# Substitutions in an antibody Fv against a molybdopterin synthase sulfur carrier subunit

A phenylalanine in a surface loop is the most distinctive residue at this site on the bacterial molybdopterin synthase sulfur carrier subunit. The binder was an antibody Fv, numbered sequentially along each chain. Every structure and binding outcome here came from prediction, and nothing was measured.

Target sequence: MKIFLKYFSIYRDRFQKEEATRDYPSASSIKEIFLSHFQEGEDVEKFLKYTRFAVNAEFVPIETILNEGDELVFIPPVSGG

Starting design: VH: QVQLVQSGAEVKKPGSSVKVSCKASGGSVEYYVISWVRQAPGQGLEWMGWIAPTLDATNYAQKFQGRVIITADESSNTAYMELNSLKSEDTAVYYCAKNKGPIFSDDGIYKISAFDIWGQGTMVTVSS VL: DIVLTQTPLSLPVSLGDQASISCRSSQSVLAGNGDTLFHWYLQKPGQSPKLLIYKVSNRFSGVPDRFSGSGSGTDFTLKISRVEAEDLGVYFCSQADNSNRLTFGAGTKLELK

Structure prediction before any mutation:
Amino acid sequence: MKIFLKYFSIYRDRFQKEEATRDYPSASSIKEIFLSHFQEGEDVEKFLKYTRFAVNAEFVPIETILNEGDELVFIPPVSGG
Amino acid sequence: QVQLVQSGAEVKKPGSSVKVSCKASGGSVEYYVISWVRQAPGQGLEWMGWIAPTLDATNYAQKFQGRVIITADESSNTAYMELNSLKSEDTAVYYCAKNKGPIFSDDGIYKISAFDIWGQGTMVTVSS
Amino acid sequence: DIVLTQTPLSLPVSLGDQASISCRSSQSVLAGNGDTLFHWYLQKPGQSPKLLIYKVSNRFSGVPDRFSGSGSGTDFTLKISRVEAEDLGVYFCSQADNSNRLTFGAGTKLELK
């Protein structure tokens, strides 16, 4: 399943890119896709607590199941304009 | 199918307050951007403000700053608009509307788009 | 605040006519990412407004292809290629600025001659 990813702020800096296209198993959740961006054993608690998500320009819960060609955005905490 | 259903018409005295409800169905208000827009009789549309619970954010039109309070209650799936210190010129139909989802600019700044789903409107009459 | 000036305020037509409605903004309407947050709504008598065109030229779901939007910068136009009875009502333009504050035009009433 092909997913389009957009990275802003801390995620753009962490991954050193603004966007990516990646393949994931059919019926992958946002949580699974998000966690795949971190190293095994890495402490992700704060990222999970404060990150919000949008799919195809709609805010969605982290449990949302994605479809082929969806655009997923990781929304970091808002830090003012 | 998303729907927004508003509370019934109200008649108020000058100086009082009104609180209009906007109950969502077919989706969760937590994940919406809800705007409030009013229309005085025979006049155009006037944006009052929005709430985005996902972002923990509100924005109010300057004209209403200090008089309007927009909230959302996730447990009842309902957004609210409270307008205080009512005047006769506040007589209008009050609409809630869901904005189409955010647009993200290259620097991570979000933008609010169009109103794709509208409530049926709530007439508020302010008279002495 | 960005002021939107619609012309005409009243547009009498016969069914089957073409119709053109202008909306001019007091400042350029740009989102910084190339999107122009400029939209059109139709309000039929006794009804809530309904989204017609979003981001200048995109027809909302269920909107007939006789409706088209165009424009850039400060000048925007809504066109109806052949007016039908169901198109009668008041048309509003709207915009969102860089602070996510919104304004509407005063409206254009499309009505029968």

In the starting model, heavy-chain Tyr31, Val33, Thr54, Leu55 and Pro102 gathered around that phenylalanine, target Phe59. Heavy-chain Phe104 lay against target Phe8, Val73 and Ile75. Heavy-chain Lys98 formed a salt bridge with target Glu58, which also lay near the like charge of heavy-chain Asp116. Each variant was compared with the working design, the best one up to that point.

## 1. Heavy-chain T54V

With T54V in CDR-H2, the predicted association with the target seemed to hold. Valine, similar in size to threonine, kept the packing on target Arg52 and Phe59, and its backbone hydrogen-bonded to Arg52. The threonine hydroxyl therefore appeared dispensable, but removing it brought no advantage, and Thr54 stayed.

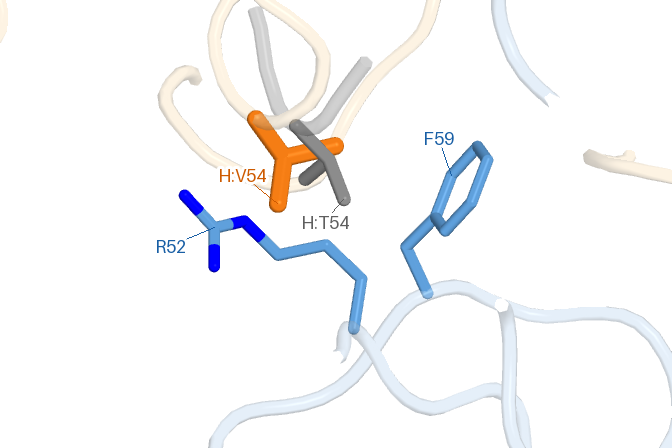
Heavy-chain T54V beside target Arg52 and Phe59, with the old side chain in gray, the new one in orange and target residues in blue. Each close-up shows one of several predicted models, with close polar atoms joined by dashes; the text goes by what most predictions agree on, which may be fewer bonds.

## 2. Heavy-chain Y31L

With Y31L in CDR-H1, predicted binding weakened sharply. Tyrosine had rested on target Phe59, Val60 and Pro61, whereas the leucine variant could not be placed on the target with confidence. A broad aromatic ring may cover this nonpolar stretch better than a branched chain does. Tyr31 was kept.

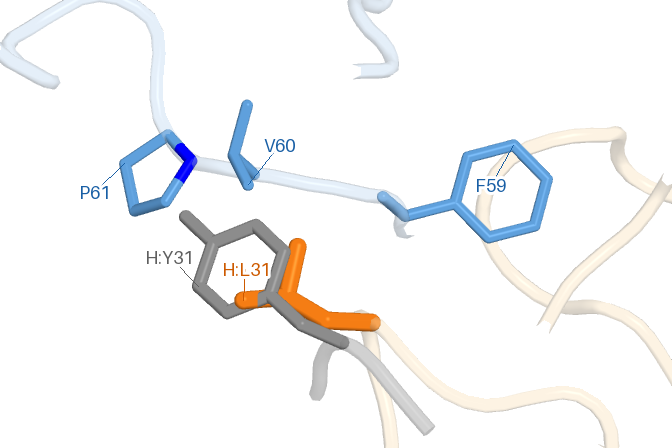
Heavy-chain Y31L with target Phe59, Val60 and Pro61.

## 3. Heavy-chain P102L

For P102L in CDR-H3, the model expected binding to hold. Like proline, leucine packed on target Phe59, and it added a backbone-to-backbone hydrogen bond with target Ala57. Heavy-chain Lys98 lost its salt bridge to target Glu58, which may have offset that gain. The working design was unchanged.

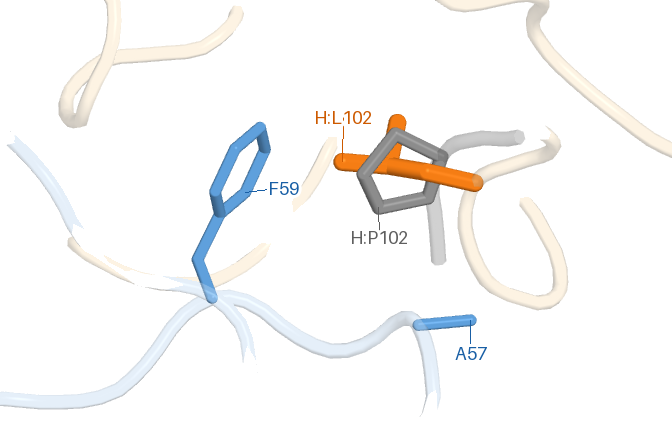
Heavy-chain P102L with target Ala57 and Phe59.

## 4. Heavy-chain G108D

Introducing G108D in CDR-H3 gave no shift in predicted binding. Glycine had only grazed target Phe8, and aspartate found no lasting partner. The substitution was not adopted.

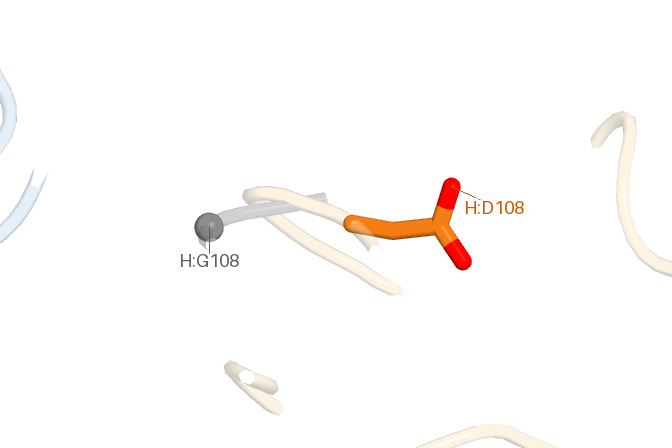
Heavy-chain G108D, with the old binder laid onto the new pose and no target residue near enough to draw.

## 5. Heavy-chain K111F

With K111F in CDR-H3, the modelled association seemed to improve. Lysine had made no stable contact, while phenylalanine packed on target Phe59. Heavy-chain Phe104 also reached target Ala54, and heavy-chain Asp106 formed a salt bridge with target Arg12, although it came near the like charge of target Glu18. The added aromatic contact and the resettled loop may both have helped. This variant became the working design.

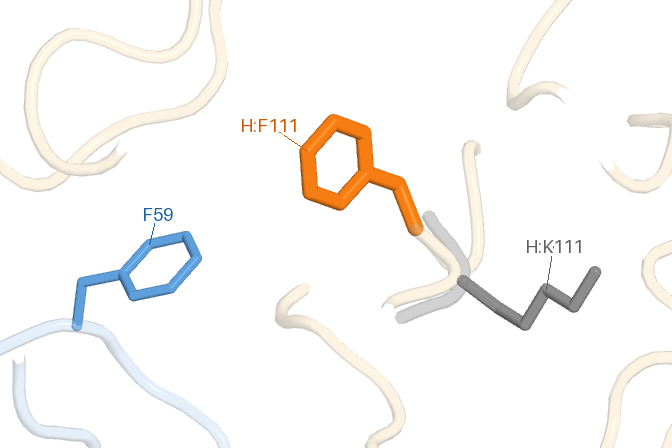
Heavy-chain K111F with target Phe59.

## 6. Heavy-chain F104W

With F104W in CDR-H3, computed binding weakened. Tryptophan kept target Phe8 and Val73 and reached Lys6, but gave up Ala54 and Ile75. Heavy-chain Ile109 picked up the Ile75 contact. The larger ring probably fitted this mostly nonpolar patch less well, and Phe104 remained.

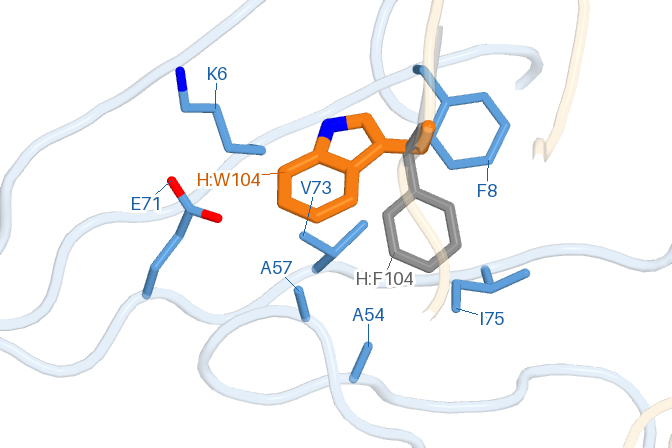
Heavy-chain F104W among target residues including Lys6, Phe8, Ala54, Val73 and Ile75.

## 7. Heavy-chain P102Y

For P102Y, the model expected binding to fall. Proline had packed on target Ala57 and Phe59. Tyrosine packed on Glu58 and Phe59, and its backbone bonded to that of Ala57. Heavy-chain Gly101 and Asp106 gained hydrogen bonds to target Glu58 and Ser9, respectively, but heavy-chain Val33 and Phe111 both came off Phe59. The bulky ring may have crowded its neighbors, and it was not kept.

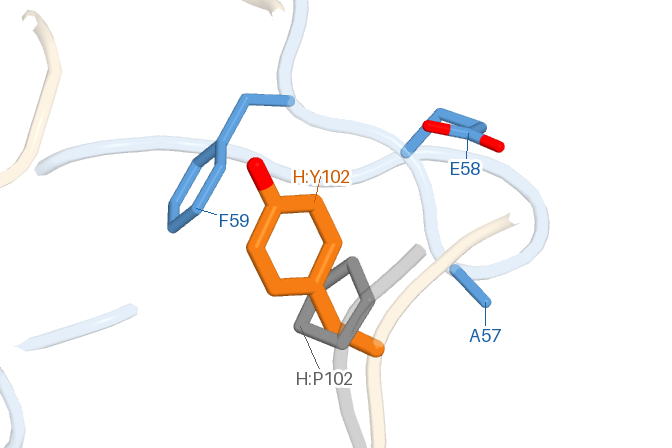
Heavy-chain P102Y with target Ala57, Glu58 and Phe59.

## 8. Heavy-chain G108D

Introducing G108D, now alongside Phe111, gave an improvement in predicted binding. Glycine had lacked a stable contact and aspartate merely brushed target Phe8, so the effect was probably indirect. At target Arg12, heavy-chain Asp106 exchanged its salt bridge for a backbone hydrogen bond, and heavy-chain Asp107 took over the charge pairing. Heavy-chain Ile109 settled on Phe8. Replacing a flexible glycine may have favored this loop shape, though it had brought no benefit without Phe111. G108D joined the working design.

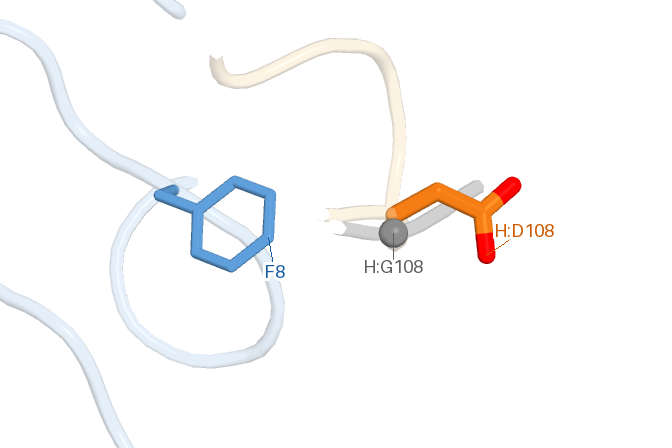
Heavy-chain G108D with target Phe8.

## 9. Heavy-chain Y32L

With Y32L in CDR-H1, the predicted association seemed to hold. Unlike the neighboring Tyr31, neither tyrosine nor leucine engaged the target consistently here, which probably explained the tolerance. Tyr32 stayed.

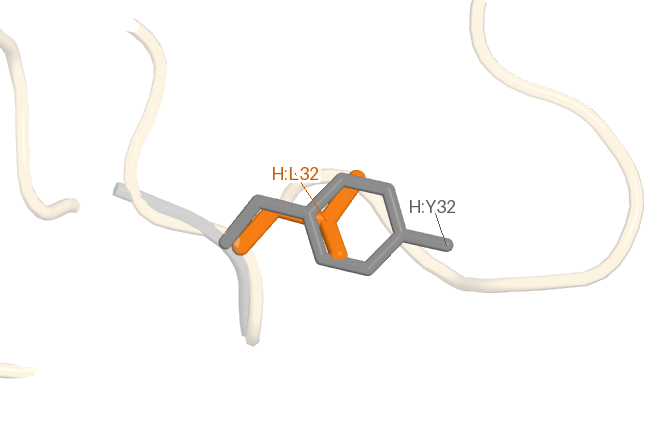
Heavy-chain Y32L, with no target residue near enough to draw.

## 10. Heavy-chain P102L

With P102L, now alongside Phe111 and Asp108, predicted binding improved. Leucine kept proline's packing on target Ala57, Glu58 and Phe59 and added the backbone bond to Ala57, plausibly through the amide hydrogen that proline lacks. The backbones of heavy-chain Thr54 and Gly101 bonded to target Arg52 and Glu58, respectively. These gains apparently outweighed the loss of the heavy-chain Lys98 salt bridge and of Phe111's contact with Phe59. P102L, neutral in the starting design, was carried forward.

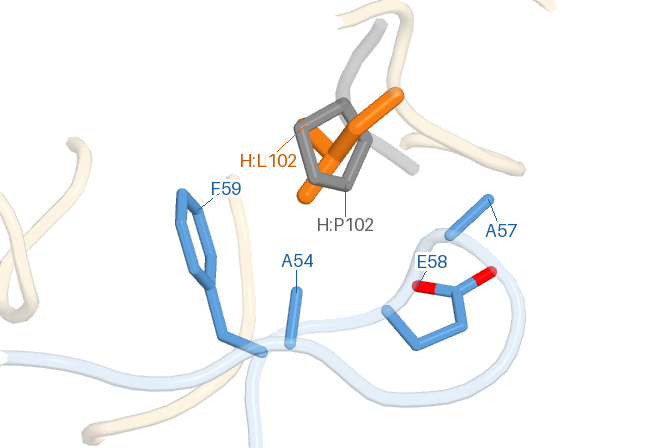
Heavy-chain P102L with target Ala54, Ala57, Glu58 and Phe59.

## 11. Heavy-chain F104Q

For F104Q, the model expected binding to fall steeply. Phenylalanine had packed on target Lys6, Phe8, Ala54, Val73 and Ile75, with a backbone hydrogen bond to Lys6. Glutamine retained only Phe8, and heavy-chain Gly101 and Leu102 let go of target Glu58. Although the heavy-chain Lys98 salt bridge returned, a polar amide seemed a poor substitute for a ring on this hydrophobic surface. Phe104 was kept.

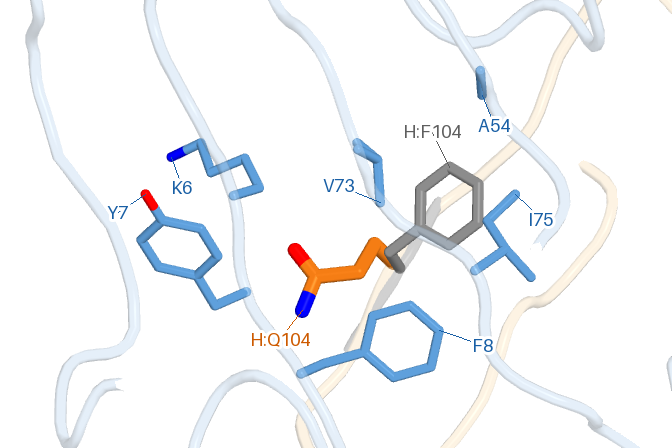
Heavy-chain F104Q with target Lys6, Tyr7, Phe8, Ala54, Val73 and Ile75.

## 12. Heavy-chain S105W

Introducing S105W in CDR-H3 produced no shift in computed binding. Both serine and tryptophan scarcely met target Phe8, so the extra bulk went largely unused. Heavy-chain Asp106 regained a salt bridge with target Arg12 to no evident benefit, and Ser105 remained.

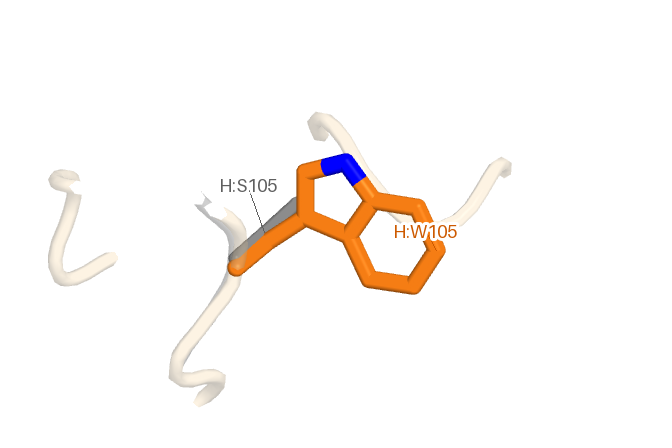
Heavy-chain S105W, with no target residue within drawing range.

## 13. Heavy-chain F104W

With F104W, now alongside Asp108 and Leu102, the modelled association seemed to deteriorate severely. Tryptophan kept target Phe8, Ala54, Val73 and Ile75 and added Ala57, but lost both the packing and the hydrogen bond at Lys6. Heavy-chain Asp106 lost its backbone bond to target Arg12, while heavy-chain Asp107 gained a bond to the backbone of target Ser9. The ring had fared poorly in different poses, suggesting that it was too large to fit without shifting the loop. It was not adopted.

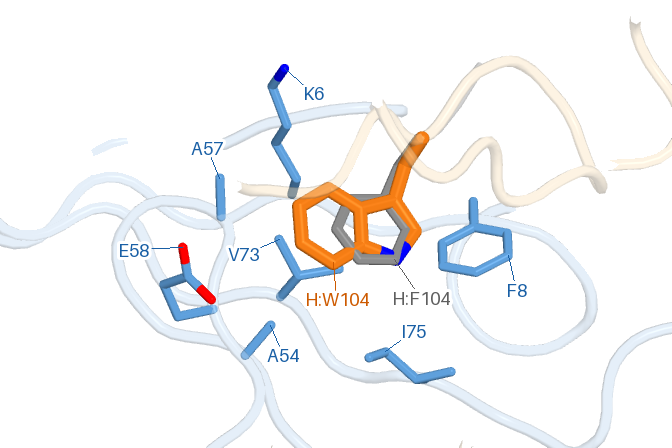
Heavy-chain F104W among target residues including Lys6, Phe8, Ala54, Ala57, Val73 and Ile75.

## 14. Heavy-chain L102Q

With L102Q, predicted binding weakened greatly. Glutamine preserved the backbone bond to target Ala57, added a side-chain bond there and still touched Phe59. However, leucine's packing on Ala57 and Glu58 disappeared, as did the bond from heavy-chain Gly101 to Glu58, and heavy-chain Asp106 approached the like charge of target Glu18. Nonpolar fit seemed to matter more here than added hydrogen bonding, and Leu102 stayed.

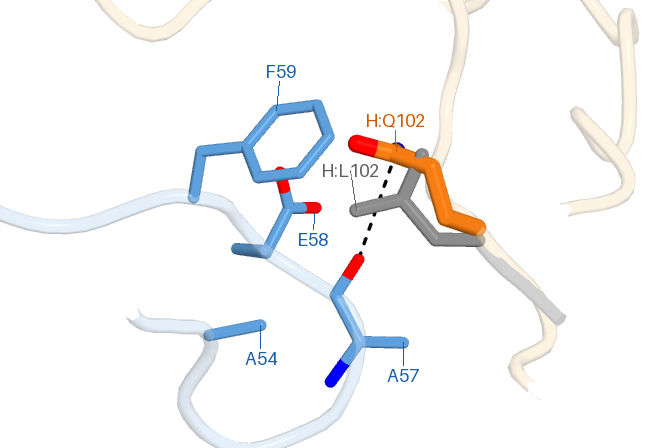
Heavy-chain L102Q with target Ala54, Ala57, Glu58 and Phe59.

## 15. Heavy-chain D106L

For D106L in CDR-H3, the model expected binding to hold. Aspartate had bonded to target Arg12 through its backbone. Leucine did the same and added a backbone-to-backbone bond with target Ser9. These contacts needed no particular side chain, which probably made the charge dispensable. The working design kept Asp106.

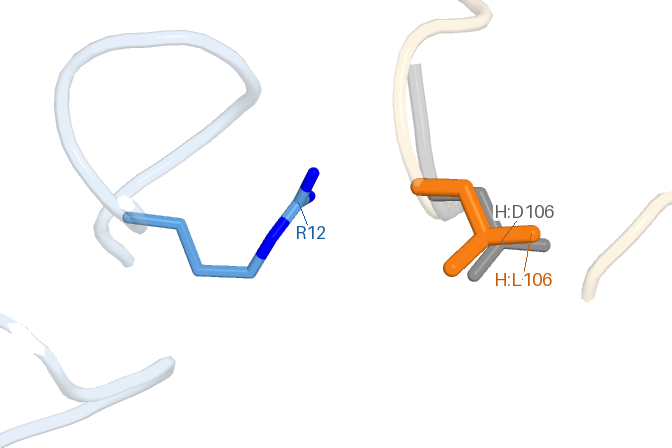
Heavy-chain D106L with target Arg12.

## 16. Heavy-chain T54W

Introducing T54W gave a large decline in predicted binding. Threonine had packed on target Arg52 and Phe59, with a backbone bond to Arg52, while the tryptophan variant yielded no reliable binding mode. Since valine had been tolerated, the likely problem was size. Thr54 was retained.

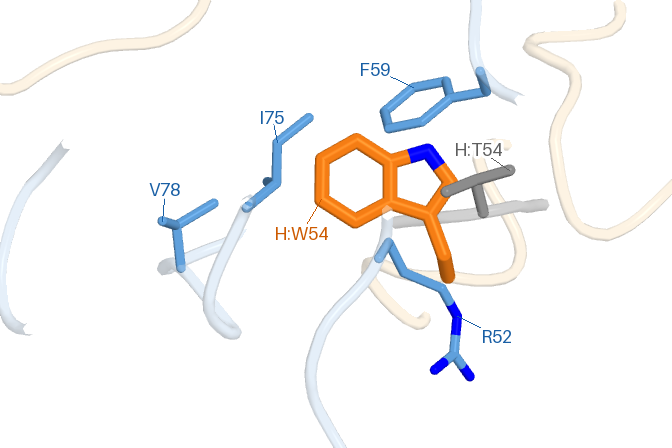
Heavy-chain T54W with target Arg52, Phe59, Ile75 and Val78.

## 17. Heavy-chain S105Y

With S105Y, the computed association seemed to hold. Tyrosine, like serine, only skimmed target Phe8, and the heavy-chain Asp106 salt bridge to target Arg12 again reappeared without evident gain. The position seemed peripheral, and Ser105 stayed.

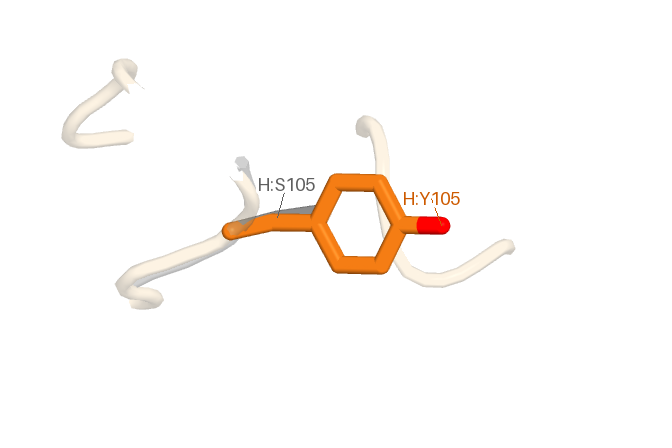
Heavy-chain S105Y, with no target residue close enough to appear.

## The best design and what the target favored

The best design was variant 10, which combined heavy-chain K111F, G108D and P102L. It was predicted to bind far better than the starting design, with a confidently modelled interface that involved no listed light-chain contact.

Best design: VH: QVQLVQSGAEVKKPGSSVKVSCKASGGSVEYYVISWVRQAPGQGLEWMGWIAPTLDATNYAQKFQGRVIITADESSNTAYMELNSLKSEDTAVYYCAKNKGLIFSDDDIYFISAFDIWGQGTMVTVSS VL: DIVLTQTPLSLPVSLGDQASISCRSSQSVLAGNGDTLFHWYLQKPGQSPKLLIYKVSNRFSGVPDRFSGSGSGTDFTLKISRVEAEDLGVYFCSQADNSNRLTFGAGTKLELK

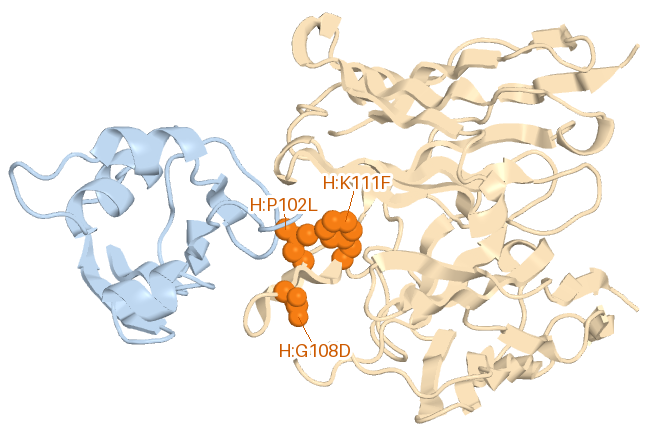
The final complex, with the target in pale blue, the binder in pale orange and the side chains that differ from the start as orange spheres.

The predictions favored close nonpolar coverage of the target's Phe59 loop. This came from an aromatic residue at heavy-chain 31, a small threonine or valine at 54 and leucine at 102, supported by Val33 and Leu55. On the target patch formed by Lys6, Phe8, Ala54, Val73 and Ile75, they favored phenylalanine at heavy-chain 104. The hydrogen bonds around these contacts came mainly from the binder's backbone, while heavy-chain Asp107 paired with target Arg12.

The predictions also favored heavy-chain Phe111 and Asp108, perhaps through loop shape, since neither made a substantial contact in the final model. Asp108 and Leu102 helped only after other substitutions were in place. Heavy-chain positions 32, 105 and 106 tolerated the changes tried. The modelled results argued against leucine at heavy-chain 31, oversized rings at 54, 102 and 104, and polar glutamine at 102 or 104.